Target, signal peptidase I from Rossellomorea (possibly one domain of the protein): MLANQEAIHLISNVMKKHKWIDLLAQGTSMFPYIQDGDVCTFVTCSPAELQKGDTALYHTVQGKLVTHRFVKQQTINEDTFYIFKGDTNLGFDEPVGDQQIVGKLIYIKRRRRRISAESVRSILWSKAILLLPYLSQWLRSYLNSRDTVRN

Starting binder, a nanobody (VHH): EVQLVESGGGVVQPGGSLRLSCAASGFTFSDYVMHWVRQAPGKGPEWVSSIFGGSGQTLYADSVKGRFTISRDNSKNTLYLQMNSLRPEDTALYYCARTTLTINGDDDYPYKLDYSSQGTLVTVSS

Backbone model:
């Protein structure tokens, strides 16, 4: 029951049955867009239809659940992979296969607010964070300083 | 502190029904996936059913599908399991649990199941 494979199986079954899922977010890799404690809503998606700047949910081969920003498709040895990046990360994630992609983000629920992934603010943020790599550096530096003081 | 307290277990004849309850406190109940897990004597834990917070989406193990119904009342922070058509093999200690299944966590193994220490015993016997 507690194995990461069971978590992937649970989530896959929900997406197969209901076509959407809510998941609780932790960490800072998508700060400030997704914040610790937010509840994120994902819908099923065709990986091939992901657009640059979309936020998607995938699982690693070890079963870790990751929601990061889609950057591009990449062909490696004639196989198609999907490249993602956390908003506060300087580098790209390990390449992701199409079977690892679970869904696409549509809403973030924070307290009593709902933030649509299709809102103008969300779209502008997605463009800014991908066009300005120093913004990711600044955010990571800010977060490191903030977390030291808060600890 | 997170607390999960089960109740409603007992002894029942095959074919009978029971309704289990799980009172939750110490966390925002509606944000979490809740589960029922059971452990029969001499066996390891077996997942029974899950229900998602906001959506109310449900999943069942094949062994209980069609007989058990999971539900939740987020206004009362309470999880339920309605068990119908009970069989001797349903005899077990039943636990409610919440998942710490989160995205973007720092843990290399993010799937964690927080559950009560007590459970409620269900015995199905002639």

The site on the target includes a helical stretch from Ala3 to His18, a strand from Trp20 to Ala25, and a loop carrying Gln26 and Ser29. Other strands contribute Val39, Cys40, Phe42, Leu57 and the run from Gly63 to His68. The nanobody meets this surface mainly through its CDR2 and CDR3 loops. Numbering is sequential along each chain and follows no antibody scheme.

Every structure and outcome here comes from a computational prediction, and no binding has been measured. Each step mutates the best design so far, called the baseline, and is compared with it.

## Step 1: Gln57 and Tyr109

Problem: What does Q57M+Y109S do, with a mutation in each of the two loops?

Solution: Predicted affinity falls. In the baseline, Gln57 rests against target His18 and hydrogen-bonds to the Trp20 backbone, while binder Tyr109 touches target Asn4. The variant cannot be placed reliably. Methionine's side chain cannot replace that hydrogen bond and serine has little reach, so either mutation could be responsible.

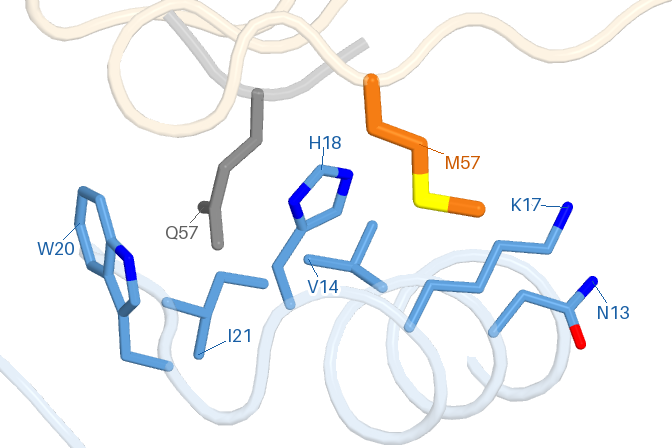
Q57M near target His18 and Trp20, with the old side chain in gray, the new one in orange and target residues in blue. Dashes in these pictures mark polar contacts in a single prediction; a bond that most other predictions lack is treated as absent in the text.

## Step 2: Phe52 and Asp106

Problem: How does F52R+D106F fare, adding a charge in CDR2 and removing one in CDR3?

Solution: It is a poorer predicted binder, with no dependable pose. Phe52 normally sits on a hydrophobic patch of target Leu10, Val14 and Ile21, where arginine's charge would probably be costly to bury. Asp106 only grazes target Lys64, though its loss may also count.

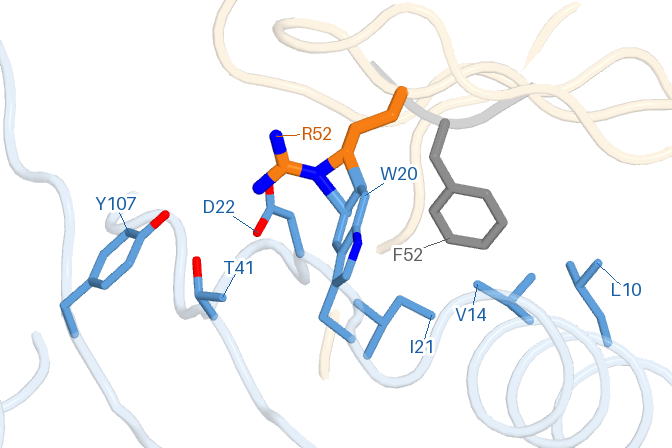
F52R beside target Leu10, Val14 and Ile21.

## Step 3: Phe52 and Ile103

Problem: What follows from F52M+I103N, a flexible side chain in CDR2 and an amide in CDR3?

Solution: Predicted binding is reduced, and the variant's position is uncertain. Baseline Ile103 nestles among target Leu23, Ala25, Cys40, Phe42, Leu65 and Thr67, while its backbone pairs with those of Leu24 and Gln26. Asparagine seems ill suited to that largely nonpolar pocket, but the binder also loses its Phe52 ring, so the cause is not isolated.

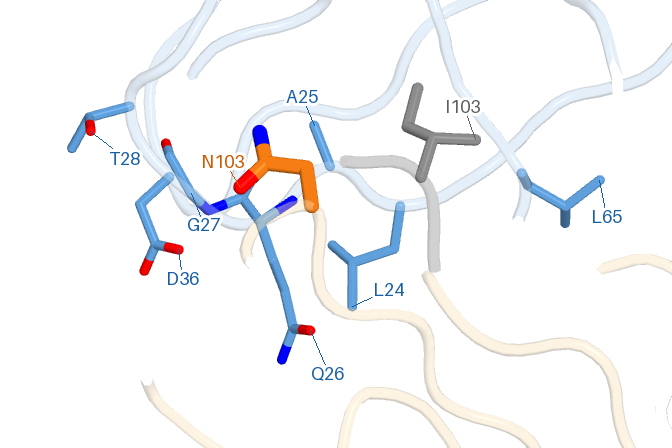
I103N laid onto the baseline pose, near target Leu24, Ala25 and Gln26.

## Step 4: Phe52

Problem: F52Y adds a single hydroxyl group. Does it matter?

Solution: Yes, the variant is expected to be a weaker binder. No trustworthy pose shows why. A reasonable inference is that the hydroxyl lacks room or a hydrogen-bond partner among target Leu10, Val14 and Ile21.

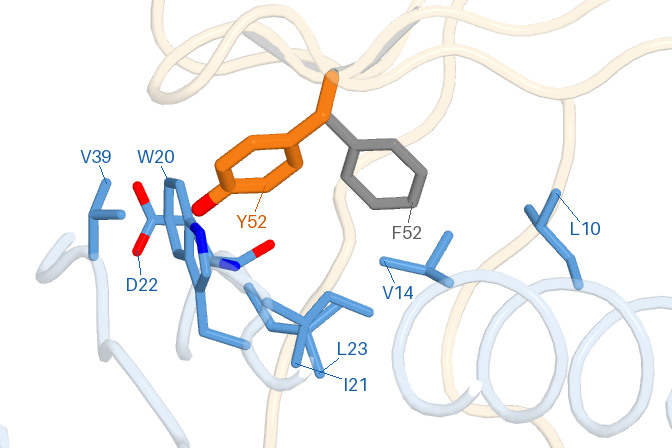
F52Y superimposed on the baseline pose, with target Leu10, Val14 and Ile21.

## Step 5: Gln57 and Ile103

Problem: What happens when Q57W+I103K introduces a large ring and a positive charge?

Solution: Predicted affinity drops, leaving no convincing complex. Lysine would bring a charge into the hydrophobic pocket that Ile103 fills. Tryptophan removes the Gln57 amide that bonds to the backbone of target Trp20. Both are plausible costs.

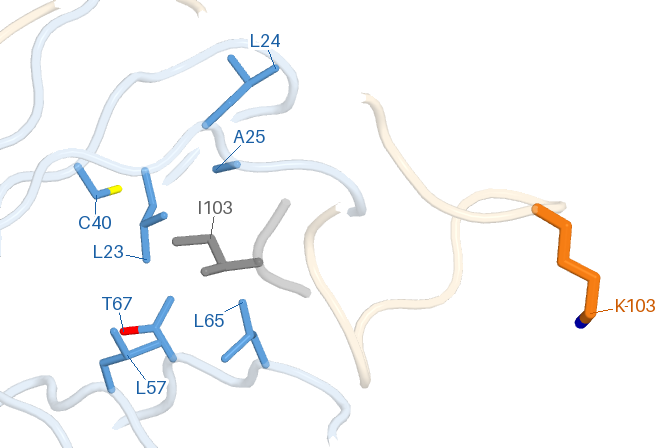
I103K overlaid on the baseline pose, among target Leu23, Cys40, Leu65 and Thr67.

## Step 6: Asn104 and Leu113

Problem: How does CDR3 respond to N104D+L113Y?

Solution: The result is a poorer predicted binder whose contacts are unresolved. Baseline Asn104 hydrogen-bonds to target Ser29 and the Thr67 backbone, and pairs its own backbone with that of Leu65. Aspartate has a similar shape but lacks the side-chain donor, which may upset this network. The effect of replacing Leu113, which lies against target Leu2, cannot be separated out.

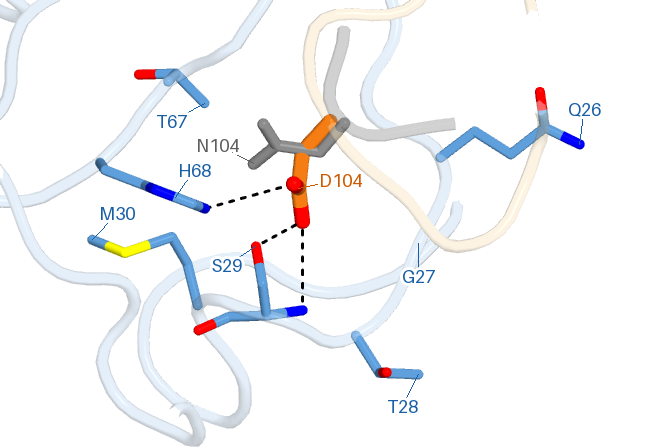
N104D next to target Ser29, Thr67 and His68.

## Step 7: Leu101 and Asp108

Problem: L101K+D108S makes CDR3 more positive. Which way does the prediction move?

Solution: Predicted binding is reduced. Leu101 ordinarily lies against target Ile11 and Leu23, whereas binder Asp108 hardly reaches target Asn4. A charge on that greasy surface is the likelier cost, although there is no reliable pose or single mutation to confirm it.

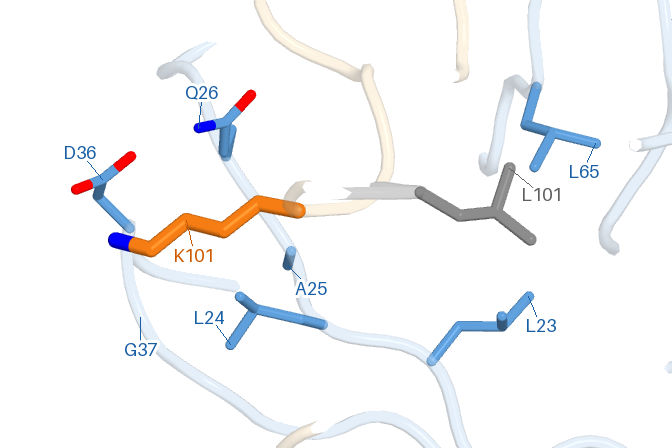
L101K placed on the baseline pose, near target Leu23, Leu24 and Leu65.

## Step 8: Ile103 and Asn104

Problem: What comes of I103Y+N104S, which enlarges one residue and shrinks its neighbor?

Solution: This design is expected to be a weaker binder, and it finds no clear seat on the target. Tyrosine may be too bulky for the pocket around Ile103. Serine may be too short to bridge target Ser29 and Thr67 as Asn104 does.

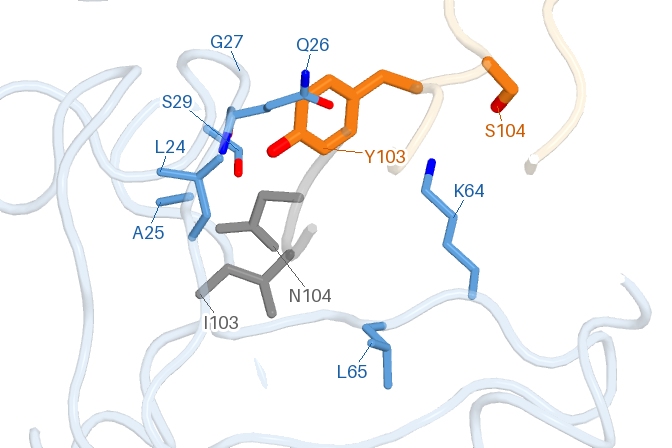
I103Y+N104S laid onto the baseline pose, with target Ala25, Gln26, Ser29 and Leu65.

## Step 9: Thr102 and Tyr111

Problem: T102V+Y111F takes two hydroxyls out of CDR3. What is the effect?

Solution: Predicted affinity falls, and the pose is in doubt. Thr102 leans on target Leu24 and hydrogen-bonds to Gln26, a bond valine's side chain cannot make. Binder Tyr111 rests on target Asn4 and Ala7. Since both shapes are nearly preserved, at least one hydroxyl probably matters.

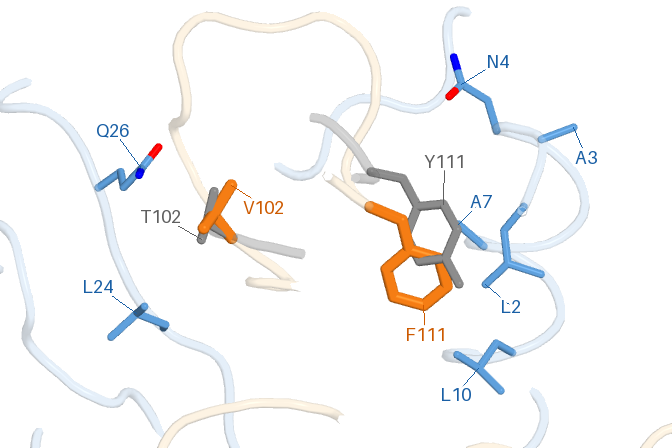
T102V+Y111F with target Asn4, Ala7, Leu24 and Gln26.

## Step 10: Gly54

Problem: What does G54I do by putting a branched side chain into CDR2?

Solution: Predicted affinity rises, and G54I joins the baseline. Glycine makes no consistent contact, whereas Ile54 reaches target Asp22, Leu24 and Val39. The gain probably comes from covering the nonpolar side chains of the latter two.

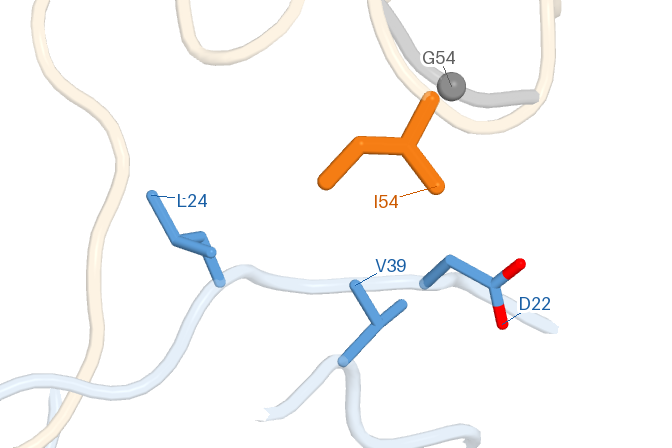
G54I near target Asp22, Leu24 and Val39, with the old binder laid onto the new pose.

## Step 11: Tyr109 and Lys112

Problem: Y109E+K112T makes CDR3 more negative. Which way does the prediction move?

Solution: Predicted binding is improved, and both mutations carry forward. Tyr109 only brushes target Met1 and Asn4, while Glu109 hydrogen-bonds through its backbone to target Lys64. Position 112 has no lasting contact before or after.

Elsewhere, binder Phe52 gains target Ile11, and the backbones of binder Thr58 and Tyr111 bond to target His18 and Asn4, respectively. The bonds from binder Asn104 to target Ser29 and from binder Gly105 to target Lys64 disappear. A more negative loop may suit that lysine, but neither mutation can take sole credit.

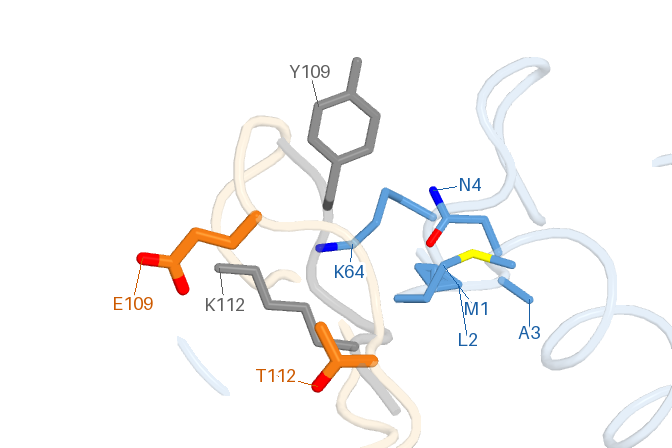
Y109E+K112T with target Met1, Asn4 and Lys64.

## Step 12: Ile54 and Thr112

Problem: How does the design fare with an amide and a proline, I54N+T112P?

Solution: It is a far poorer predicted binder, without a credible pose. Asparagine puts a polar group where Ile54 covers target Leu24 and Val39. Thr112 has no steady contact to lose, but proline restricts the backbone and could reshape CDR3.

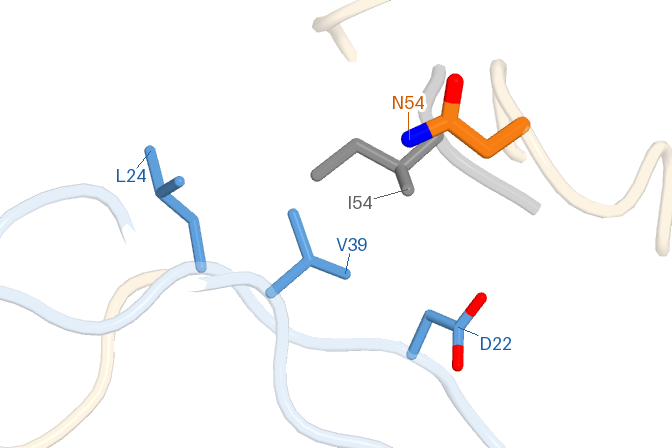
I54N beside target Asp22, Leu24 and Val39.

## Step 13: Ser50 and Asp107

Problem: What about S50D+D107F, which adds an acid at the base of CDR2 and removes one from CDR3?

Solution: Predicted affinity falls sharply, and the binder's placement becomes unreliable. Ser50 scarcely meets target Leu10, and Asp107 just skims target Lys64, so lost contacts do not explain the drop. One possibility is that Asp50 puts a charge too near the hydrophobic face of the helix.

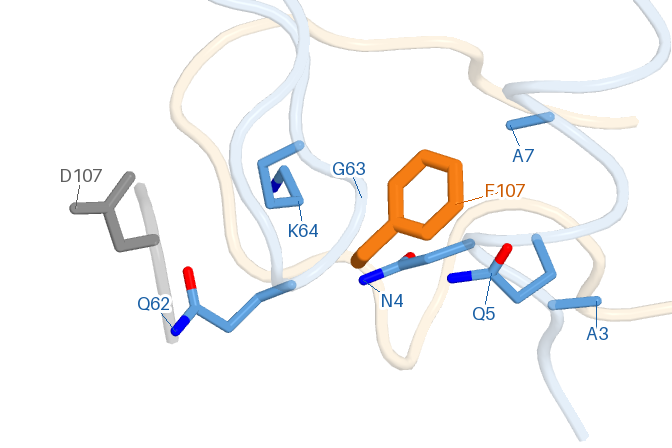
D107F overlaid on the baseline pose, near target Asn4, Gly63 and Lys64.

## Step 14: Ser55 and Leu113

Problem: S55G+L113Y trims CDR2 and adds a ring to CDR3. What is the net result?

Solution: Predicted binding is essentially unchanged, so the baseline stays. Leu113 hardly reaches target Glu6, while Tyr113 settles against both Ala3 and Glu6. Binder Gln57 also gains target Val14. However, Gly55 gives up most of serine's contact with target Trp20 and Asp22, and binder Ile54 loses target Leu24. These changes may cancel.

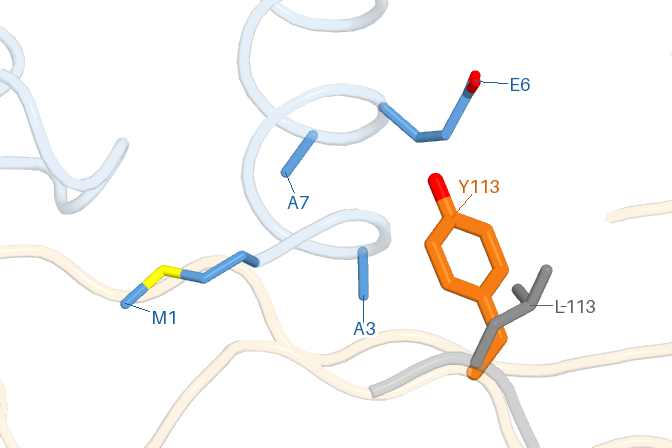
L113Y near target Ala3 and Glu6.

## Step 15: Ser55 and Leu101

Problem: What happens with S55R+L101A, one side chain longer and the other shorter?

Solution: The variant is expected to be a much weaker binder, and no firm pose emerges. In this baseline, Leu101 spans target Ala7, Ile11 and Leu65, so alanine would probably leave a gap. Arginine may also crowd target Trp20 and Asp22, where the small Ser55 fits.

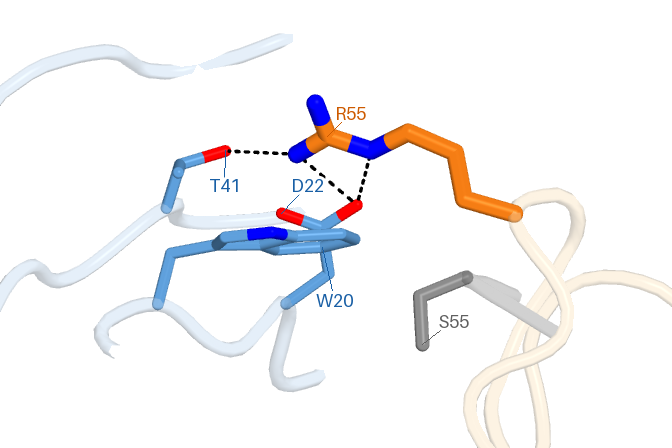
S55R with target Trp20, Asp22 and Thr41.

## Step 16: Phe52 and Gln57

Problem: How does CDR2 respond to F52L+Q57H?

Solution: Predicted affinity holds about level, and neither mutation is kept. Leu52 retains target Val14 and Ile21 but loses Leu10 and Ile11. His57 preserves glutamine's contacts, including the bond to the target Trp20 backbone, and adds Val14. Binder Ile54 regains target Asp22, while binder Thr58 loses its bond to target His18. The pair may be tolerated because 52 stays hydrophobic and 57 still hydrogen-bonds.

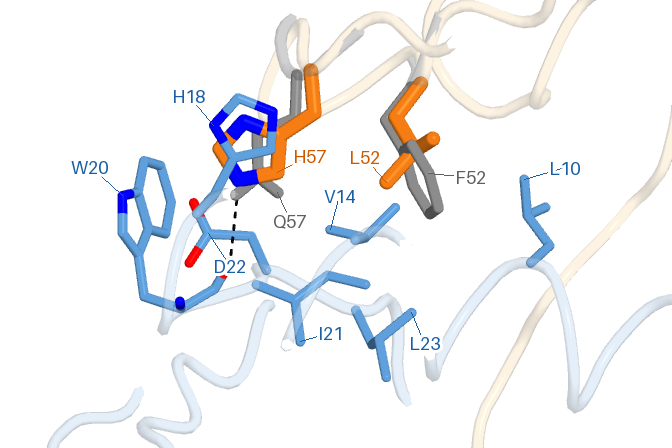
F52L+Q57H among target Val14, His18, Trp20 and Ile21.

## Step 17: Thr58 and Leu113

Problem: What does T58H+L113F do, with a new ring in each loop?

Solution: It gives a better predicted binder, which becomes the baseline. Where Leu113 only grazes target Glu6, Phe113 lies across Ala3, Glu6 and Leu10. His58 keeps the backbone bond to target Lys17 but drops the one to His18. Binder Gln57 gains target Val14, and binder Phe52 loses target Leu10. Broader coverage of the helix by Phe113 is a plausible cause, though His58 may contribute.

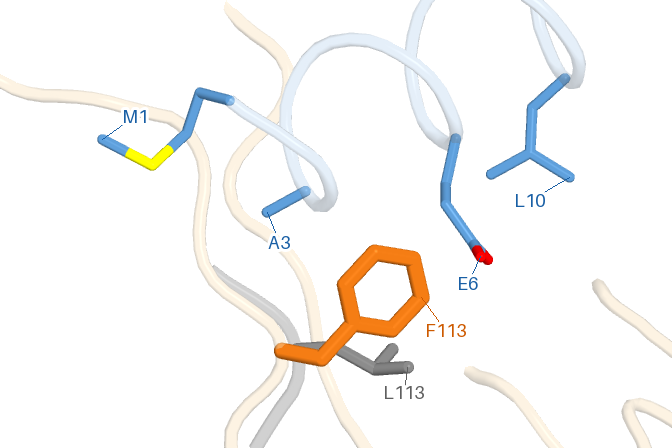
L113F beside target Ala3, Glu6 and Leu10.

## Step 18: Ile54 and Phe113

Problem: What follows from I54D+F113W, an acid in CDR2 and a larger ring in CDR3?

Solution: Predicted binding is reduced, and the baseline stands. Asp54 loses isoleucine's hold on target Leu24 and Val39, and may be repelled by nearby Asp22. Trp113 keeps target Glu6 but trades Ala3 and Leu10 for Leu2. Binder Phe52 recovers target Leu10, apparently without offsetting these losses.

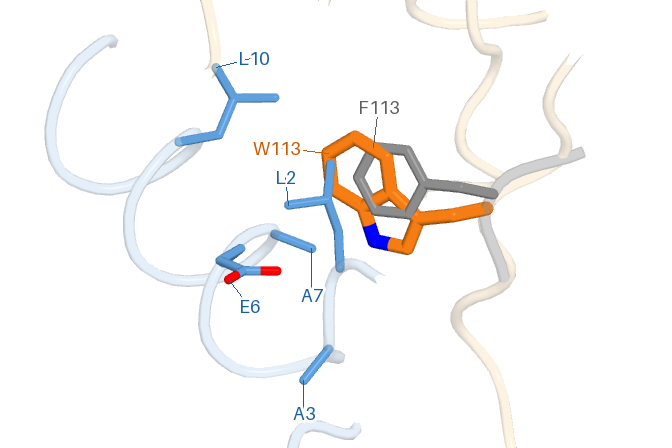
F113W with target Leu2, Ala3, Glu6 and Leu10.

## What this target wants

The best design comes from step 17. It carries G54I+T58H+Y109E+K112T+L113F, has a confidently modelled interface, and is expected to be a much stronger binder than the start.

Its sequence: EVQLVESGGGVVQPGGSLRLSCAASGFTFSDYVMHWVRQAPGKGPEWVSSIFGISGQHLYADSVKGRFTISRDNSKNTLYLQMNSLRPEDTALYYCARTTLTINGDDDEPYTFDYSSQGTLVTVSS

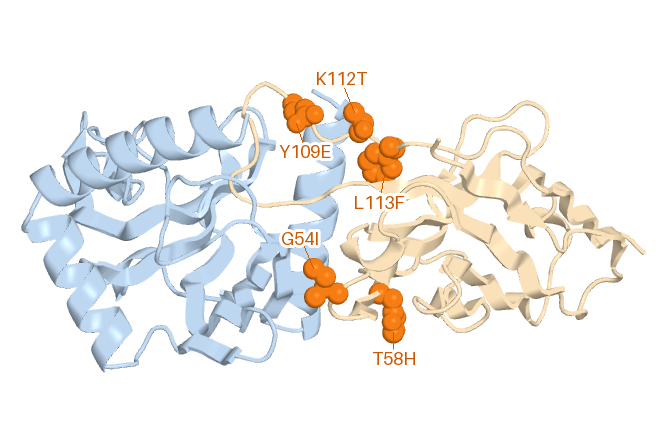
The whole final complex, with the target in pale blue, the binder in pale orange and side chains that differ from the start as orange spheres.

In CDR3, the predictions favor hydrophobic anchors beside specific polar groups. Ile103 fills the pocket between the target's strands, and binder Leu101 links the helix to target Leu65. Binder Thr102 hydrogen-bonds to target Gln26, while binder Asn104 bonds to the target Leu65 and Thr67 backbones and, once again in this design, to Ser29. The binder's Tyr111 and Phe113 rings cover the start of the helix, and its Glu109 and Thr112 are favored as a pair.

Around CDR2, the predictions favor nonpolar side chains at 52 and 54, with Leu59 also resting on the helix. Isoleucine at 54, over target Leu24 and Val39, is the only gain traced to a single mutation. A small residue at 55 and a hydrogen-bonding one at 57 appear to suit the surface around target Trp20.

The predictions disfavor tyrosine at 52. With less certainty, because these mutations come in pairs, they also argue against charged or polar side chains at 52, 54, 101 and 103, shrinking Leu101, and disturbing the hydrogen-bonding groups at 57, 102 and 104.